Antibody variants against a Flavobacteriales DUF3127 protein

The target was the DUF3127 domain-containing protein from Flavobacteriales, possibly a single domain of it: MKNLEATGTIVRVLETEVRGENQFKTRKVHLKTEEEYPQTIELQFTQGNVTLLDGKKEGDKVKITYNLKGKEYTKDGNPLVFNTLQGWKIEKLA

The starting antibody Fv, numbered sequentially along each chain, was: VH: EVQLVQSGRGLVRPGGSLRLSCAASGFTFSDDGMSWVRQGPGMGLEWVSTIIEIVDVTYYVDSVKGRFTISRDNSKDTLFLHMTSLRAEDTAVYYCAKDFLDDDLNEYIDSWGQGTLVTVSS VL: DIVMTQSPSTLSASVGDRVTITCRASQSISNELAWYQQKPGKAPKLLMYKANTLFTGVPSRFSGSGSGTEFTLTISSLQTDDFATYYCQKSDPEDGTFGPGTKVEIK

All structures and binding outcomes here were predicted, and no affinity was measured.

The first variant combined VH L105T and VH S111P, both in CDR-H3. VH L105 had rested against the target's K69, G70, K71 and T84, while VH S111 only grazed its E21. The variant ranked far lower than the starting design, which remained the baseline. No reliable binding pose emerged. Threonine offers less nonpolar surface than leucine and proline restricts the backbone, so either could have been responsible.

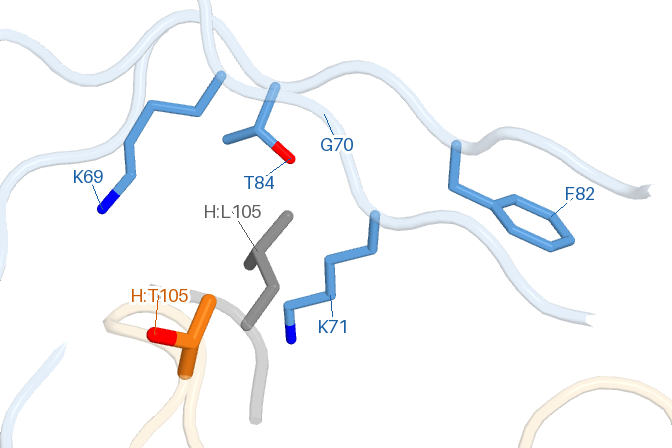
VH L105T is shown near target K69, G70, K71 and T84, with the old side chain gray, the new one orange and target residues blue. The close-ups each come from a single predicted structure, whose polar contacts are dashed; only those that persist from model to model count as bonds in the text.

VH D103Q came with VL F55Y in CDR-L2. The aspartate had lain against target F24 and hydrogen-bonded to T46 and, through its backbone, Q86; the phenylalanine had touched target E21 and N22. Predicted binding was essentially unchanged, and the baseline stayed. Glutamine preserved the aspartate's contacts, suggesting that they did not require a charge. Tyrosine added a hydrogen bond to the target's N22 backbone without evident benefit.

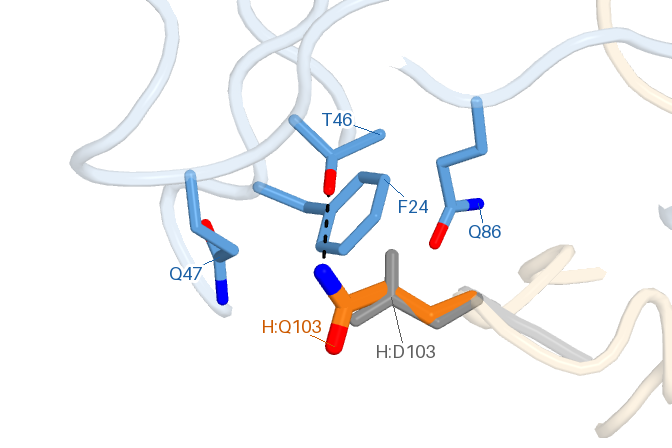
VH D103Q is shown with target F24, T46, Q47 and Q86.

Next came VH D110K and VL P93F. VH D110 had hydrogen-bonded to the backbone of target E21, and VL P93, in CDR-L3, had leaned on target Y73. The pair was predicted to destabilize the complex severely, leaving no trustworthy pose. Lysine cannot accept a hydrogen bond as aspartate does, and phenylalanine is bulkier than proline and less constraining, but their effects could not be separated.

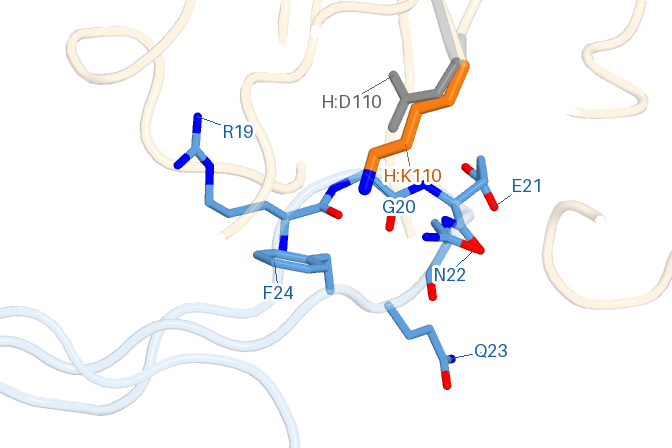
VH D110K is shown beside target R19 through F24, with the variant laid onto the earlier design's pose.

VH D56S replaced a CDR-H2 residue that had formed a salt bridge and a backbone hydrogen bond with target K75, while VH L105R replaced the leucine lying across target K69 to K71 and T84. This variant was expected to be a weaker binder. Serine scarcely reached K75, and arginine contacted only target K71 and F82. Removing an acid near one lysine and adding a base near others probably suited this positive surface poorly.

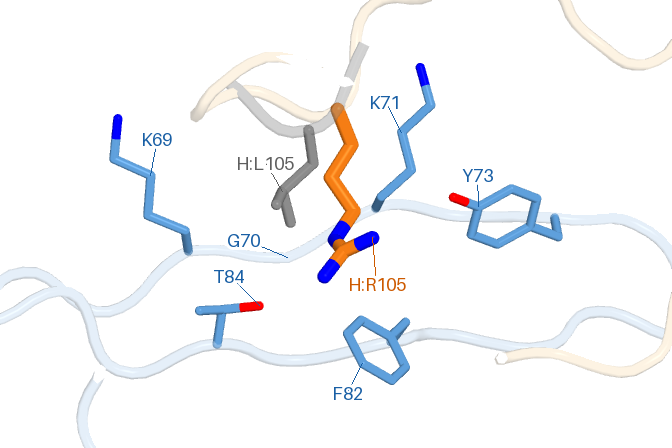
VH L105R is shown with target K69, G70, K71, Y73, F82 and T84.

Another variant carried VH D56R, VH F100S, VH D103F and VL T56S. On the target, the original residues had engaged K75, F24, the F24/T46/Q86 patch and N22, respectively. Together the substitutions were predicted to diminish binding. Arginine kept the backbone bond to K75 but lost the salt bridge, VH S100 made no lasting contact, and VH F103 covered its patch without the hydrogen bond to T46. VL S56 still touched N22, while VH V55 lost target L80 and F82. Several losses may have added up.

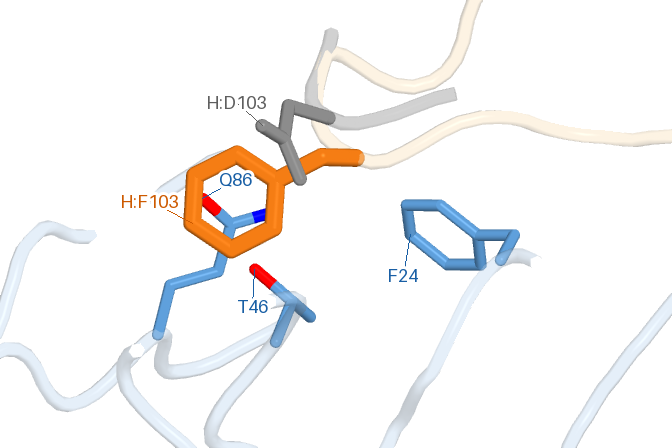
VH D103F is shown with target F24, T46 and Q86.

VL T56S, at the contact with target N22, was also paired with VH D32N, at a CDR-H1 salt bridge to target R19. The variant ranked far below the baseline and could not be placed with confidence. Since the same serine had kept its contact in the preceding variant, the likelier cause was neutralizing the partner of R19, although that substitution was not tested alone.

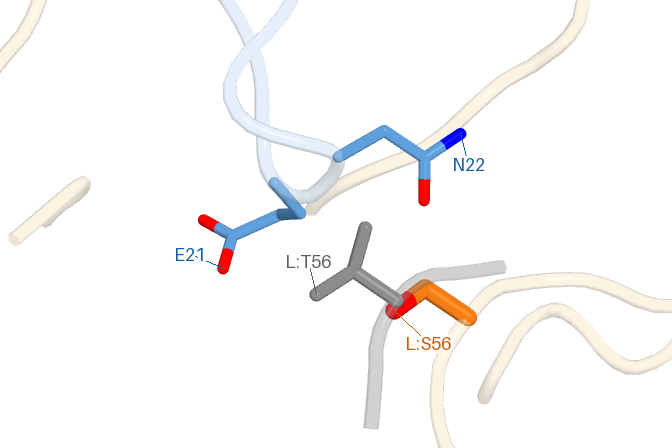
VL T56S is shown with target E21 and N22.

VH D56E lengthened the acid paired with target K75, and VH Y59W enlarged a CDR-H2 ring that had lain against target T74 and hydrogen-bonded to its backbone. The ranking hardly moved, and the baseline was retained. Glutamate had no persistent contact, but VH T58 gained a backbone bond to K75. Tryptophan kept the bond to T74 and settled against target Y73. The salt bridge thus appeared dispensable here, perhaps because new contacts compensated.

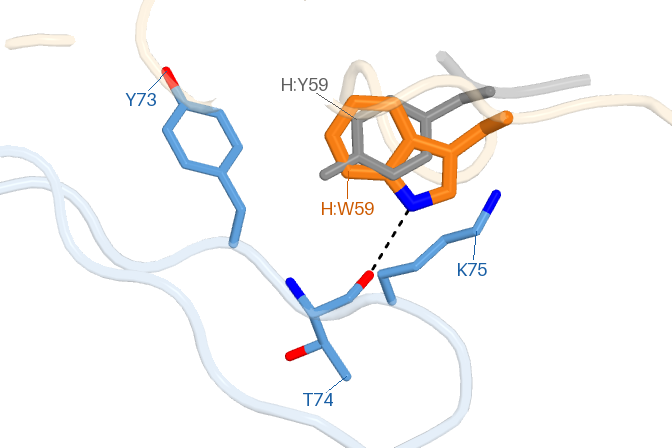
VH Y59W is shown with target Y73, T74 and K75.

VH K98R altered a CDR-H3 residue that had only brushed target R19 and G20, and VH L105I rearranged the leucine on target K69 to K71 and T84. The pair was predicted neither to stabilize nor to destabilize the complex. Arginine remained peripheral, isoleucine held only K71, and VH D103 gained a salt bridge to R19. An aliphatic side chain of leucine's size seemed tolerable even with reduced contact.

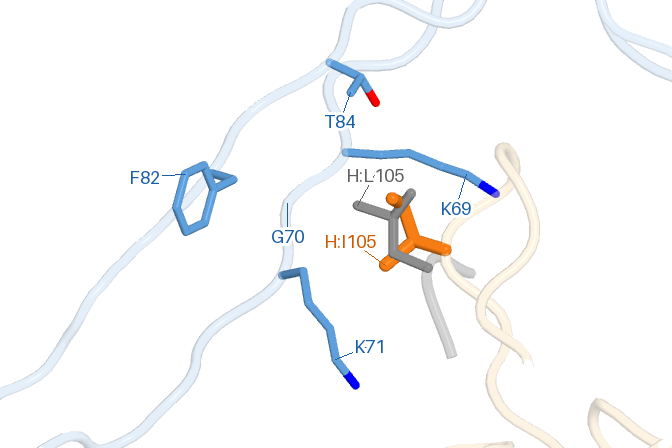
VH L105I is shown with target K69, G70, K71, F82 and T84.

VH L101Q, VH E107D and VH Y108F in CDR-H3 were combined with VL E32K in CDR-L1. VH L101 had grazed target R19 and F24, VH E107 target Y73, and VL E32 target K71; VH Y108 had no regular partner. The result was expected to bind more weakly. Glutamine hydrogen-bonded to Y73 and, through its backbone, R19, while VH D107 formed a salt bridge with K71 and VH F108 stayed unengaged. However, VL K32 put a positive charge near K71, and VH L105 lost target T84, which may have outweighed the gains.

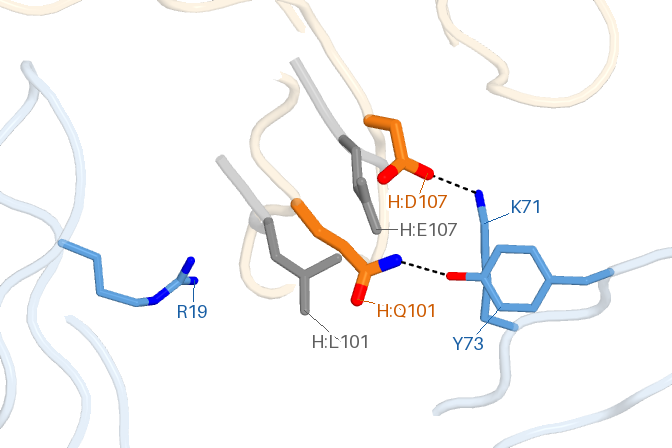
VH L101Q and VH E107D are shown with target R19, K71 and Y73.

VH I54V shortened a CDR-H2 side chain resting on target F82, and VH L105F put a ring at the contact with target K69 to K71 and T84. This combination ranked lower. Valine still reached F82, and phenylalanine kept all the leucine's partners except G70. Such modest changes did not clearly explain the result, though a rigid ring may have fitted less closely.

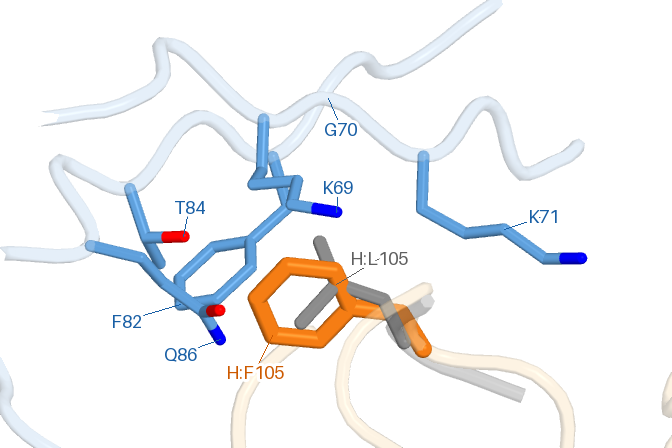
VH L105F is shown with target K69, G70, K71, F82, T84 and Q86.

VH T28S in CDR-H1 accompanied VH D56T, VH Y59W and VH F100Y. The old residues had, in turn, brushed target E17, paired with K75, engaged T74 and rested on F24. The set was predicted to destabilize the complex. VH S28 and VH T56 had no sustained contacts, tryptophan touched target Y73 and T74, and tyrosine shifted to target G20. Tryptophan had been tolerated alongside VH D56E, so suspicion fell on the other substitutions, including the loss of negative charge near K75.

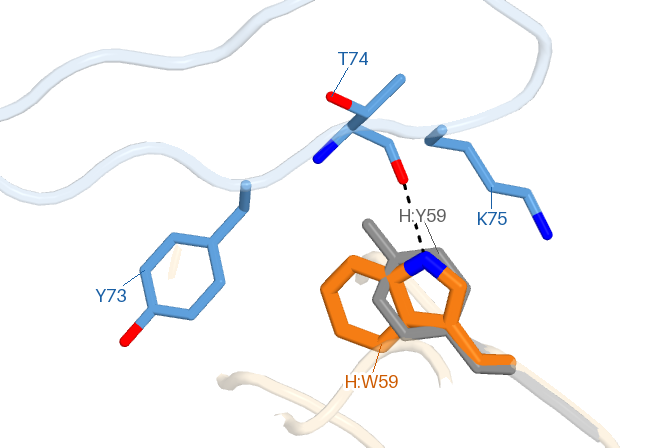
VH Y59W is shown with target Y73, T74 and K75, with the old binder laid onto the new pose.

VH K98Q and VH L101F changed residues with only glancing contacts, the former with target R19 and G20 and the latter with R19 and F24. The variant ranked about level with the baseline and was not adopted. Glutamine made no regular contact, and phenylalanine reached target Y73. Neither original side chain appeared essential.

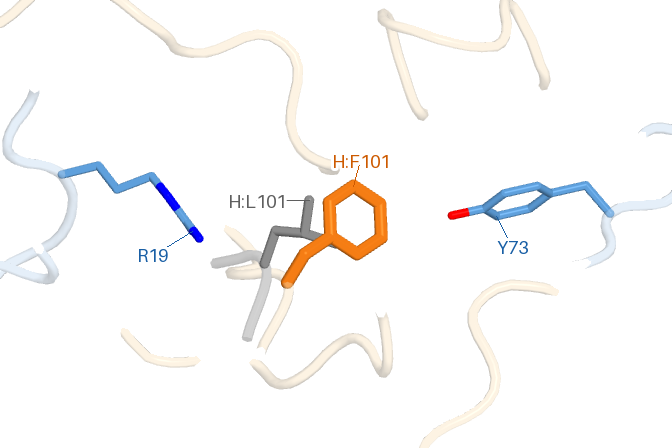
VH L101F is shown with target R19 and Y73.

VH Y59L removed the aromatic ring bonded to target T74, while VH L101Q again replaced the leucine near target R19 and F24. The pair was predicted to diminish binding. VH L59 lost the hydrogen bond and hardly met T74. Glutamine again bonded to target R19 and Y73, and VH L105 again lost target T84. Either the missing T74 bond or a glutamine-induced shift in CDR-H3 could have contributed.

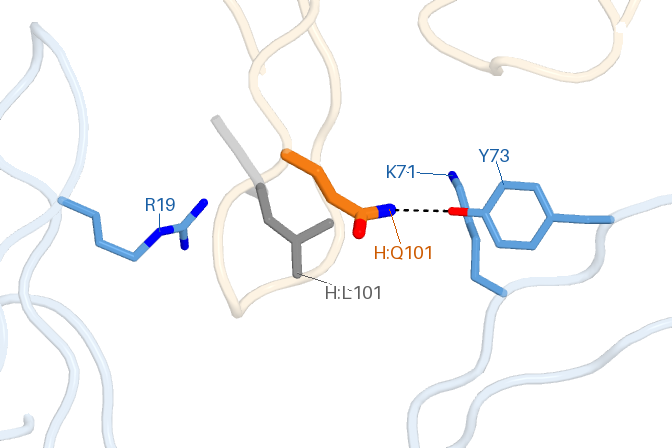
VH L101Q is shown with target R19, K71 and Y73.

VH I54R and VL F55Q replaced nonpolar residues that had rested on target F82 and on target E21 and N22, respectively. The pair was predicted to boost binding, and both substitutions entered the baseline. Arginine retained F82 while hydrogen-bonding to target Y73, and glutamine hydrogen-bonded to N22. VH D103 also gained a backbone bond to target K69. Long side chains with polar tips plausibly suited these partly polar sites, though neither substitution could be credited alone.

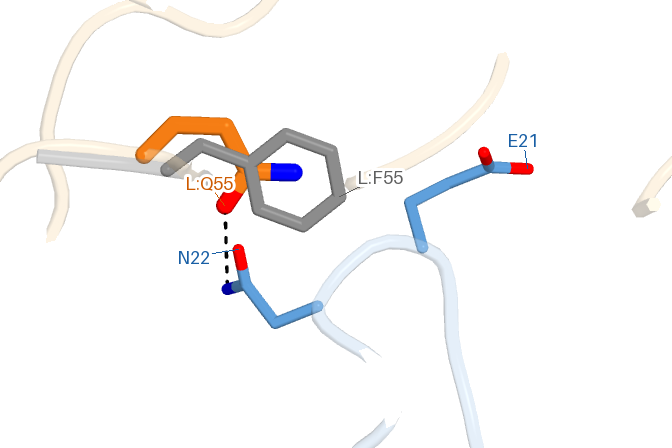
VL F55Q is shown with target E21 and N22.

That baseline then received VH T28Y, VH F100I, VH N106T and VL S91L. In its pose, VH F100 had touched target R19, G20 and F24, while the other three had no stable contacts. The variant ranked higher and became the baseline, carrying all four substitutions forward. Isoleucine kept R19 and G20 but not F24, the other new residues stayed unengaged, and VH D110 gained contact with G20. The contacts did not explain the improvement; a change in loop shape was one possibility.

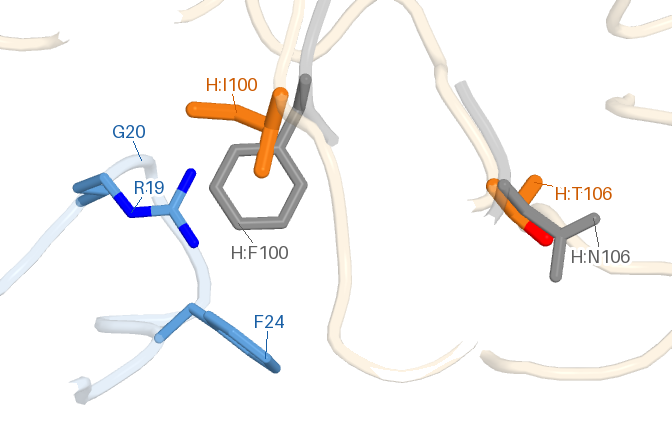
VH F100I and VH N106T are shown with target R19, G20 and F24.

VH D32P, VH V57A, VH I100T and VH D104N followed. VH D32 and VH D104 had formed salt bridges with target R19 and K69, respectively; VH V57 had touched target K75, and VH I100 target R19 and G20. This variant was expected to be a much weaker binder and was set aside. Proline lost R19 and threonine only skimmed it, whereas alanine still met K75 and asparagine hydrogen-bonded to K69. Losing both salt bridges probably mattered, consistent with the earlier VH D32N variant.

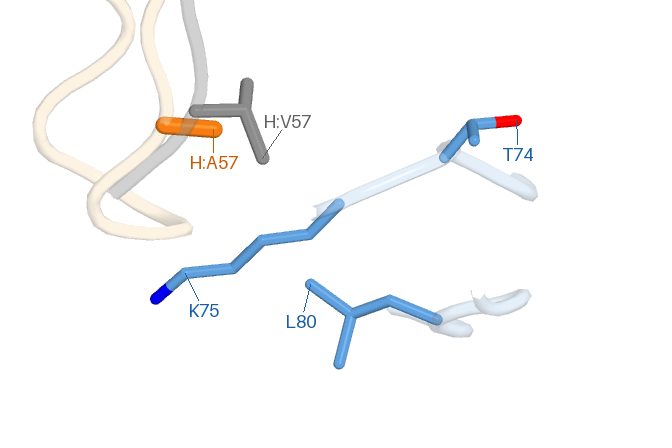
VH V57A is shown with target T74, K75 and L80.

The best design therefore carried VH T28Y, VH I54R, VH F100I, VH N106T, VL F55Q and VL S91L. It ranked far above the start, with moderate confidence in its predicted interface: VH: EVQLVQSGRGLVRPGGSLRLSCAASGFYFSDDGMSWVRQGPGMGLEWVSTIIERVDVTYYVDSVKGRFTISRDNSKDTLFLHMTSLRAEDTAVYYCAKDILDDDLTEYIDSWGQGTLVTVSS VL: DIVMTQSPSTLSASVGDRVTITCRASQSISNELAWYQQKPGKAPKLLMYKANTLQTGVPSRFSGSGSGTEFTLTISSLQTDDFATYYCQKLDPEDGTFGPGTKVEIK

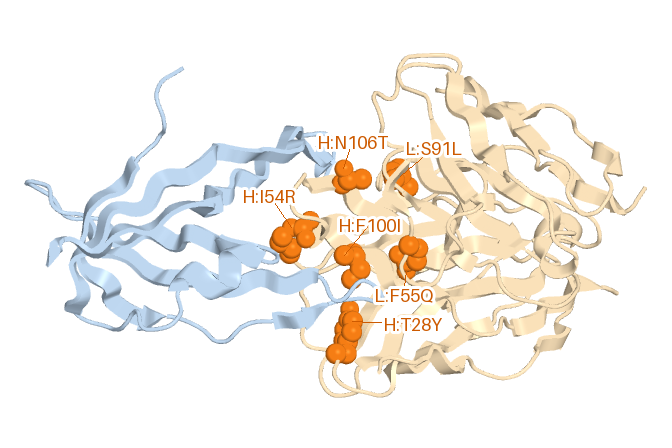
The whole final complex is shown with the target pale blue, the binder pale orange and side chains that differ from the start as orange spheres.

Overall, the predictions favored acidic partners for the target's basic residues: VH D32 for R19 most clearly, VH D104 for K69, and an acid at VH position 56 near K75. They favored leucine or isoleucine at VH position 105 against target K71, and isoleucine or phenylalanine at VH position 100 near the target's R19 and G20. Around target Y73, T74, L80 and F82, the preferred design combined nonpolar contact from VH I52 and VH V55 with hydrogen bonds from VH R54, VL E94 and an aromatic residue at VH position 59. Polar groups on VH D103 served target T46, while VH D110 and VL Q55 served its E21 and N22.

The predictions argued against neutralizing or reversing the acids at VH positions 32, 56, 104 and 110, adding positive charge beside target K71, shrinking VH position 59, or placing polar or aromatic side chains at VH position 105. Extra hydrogen bonds did not guarantee a higher rank. Because every variant combined substitutions, these preferences for individual positions remained inferences.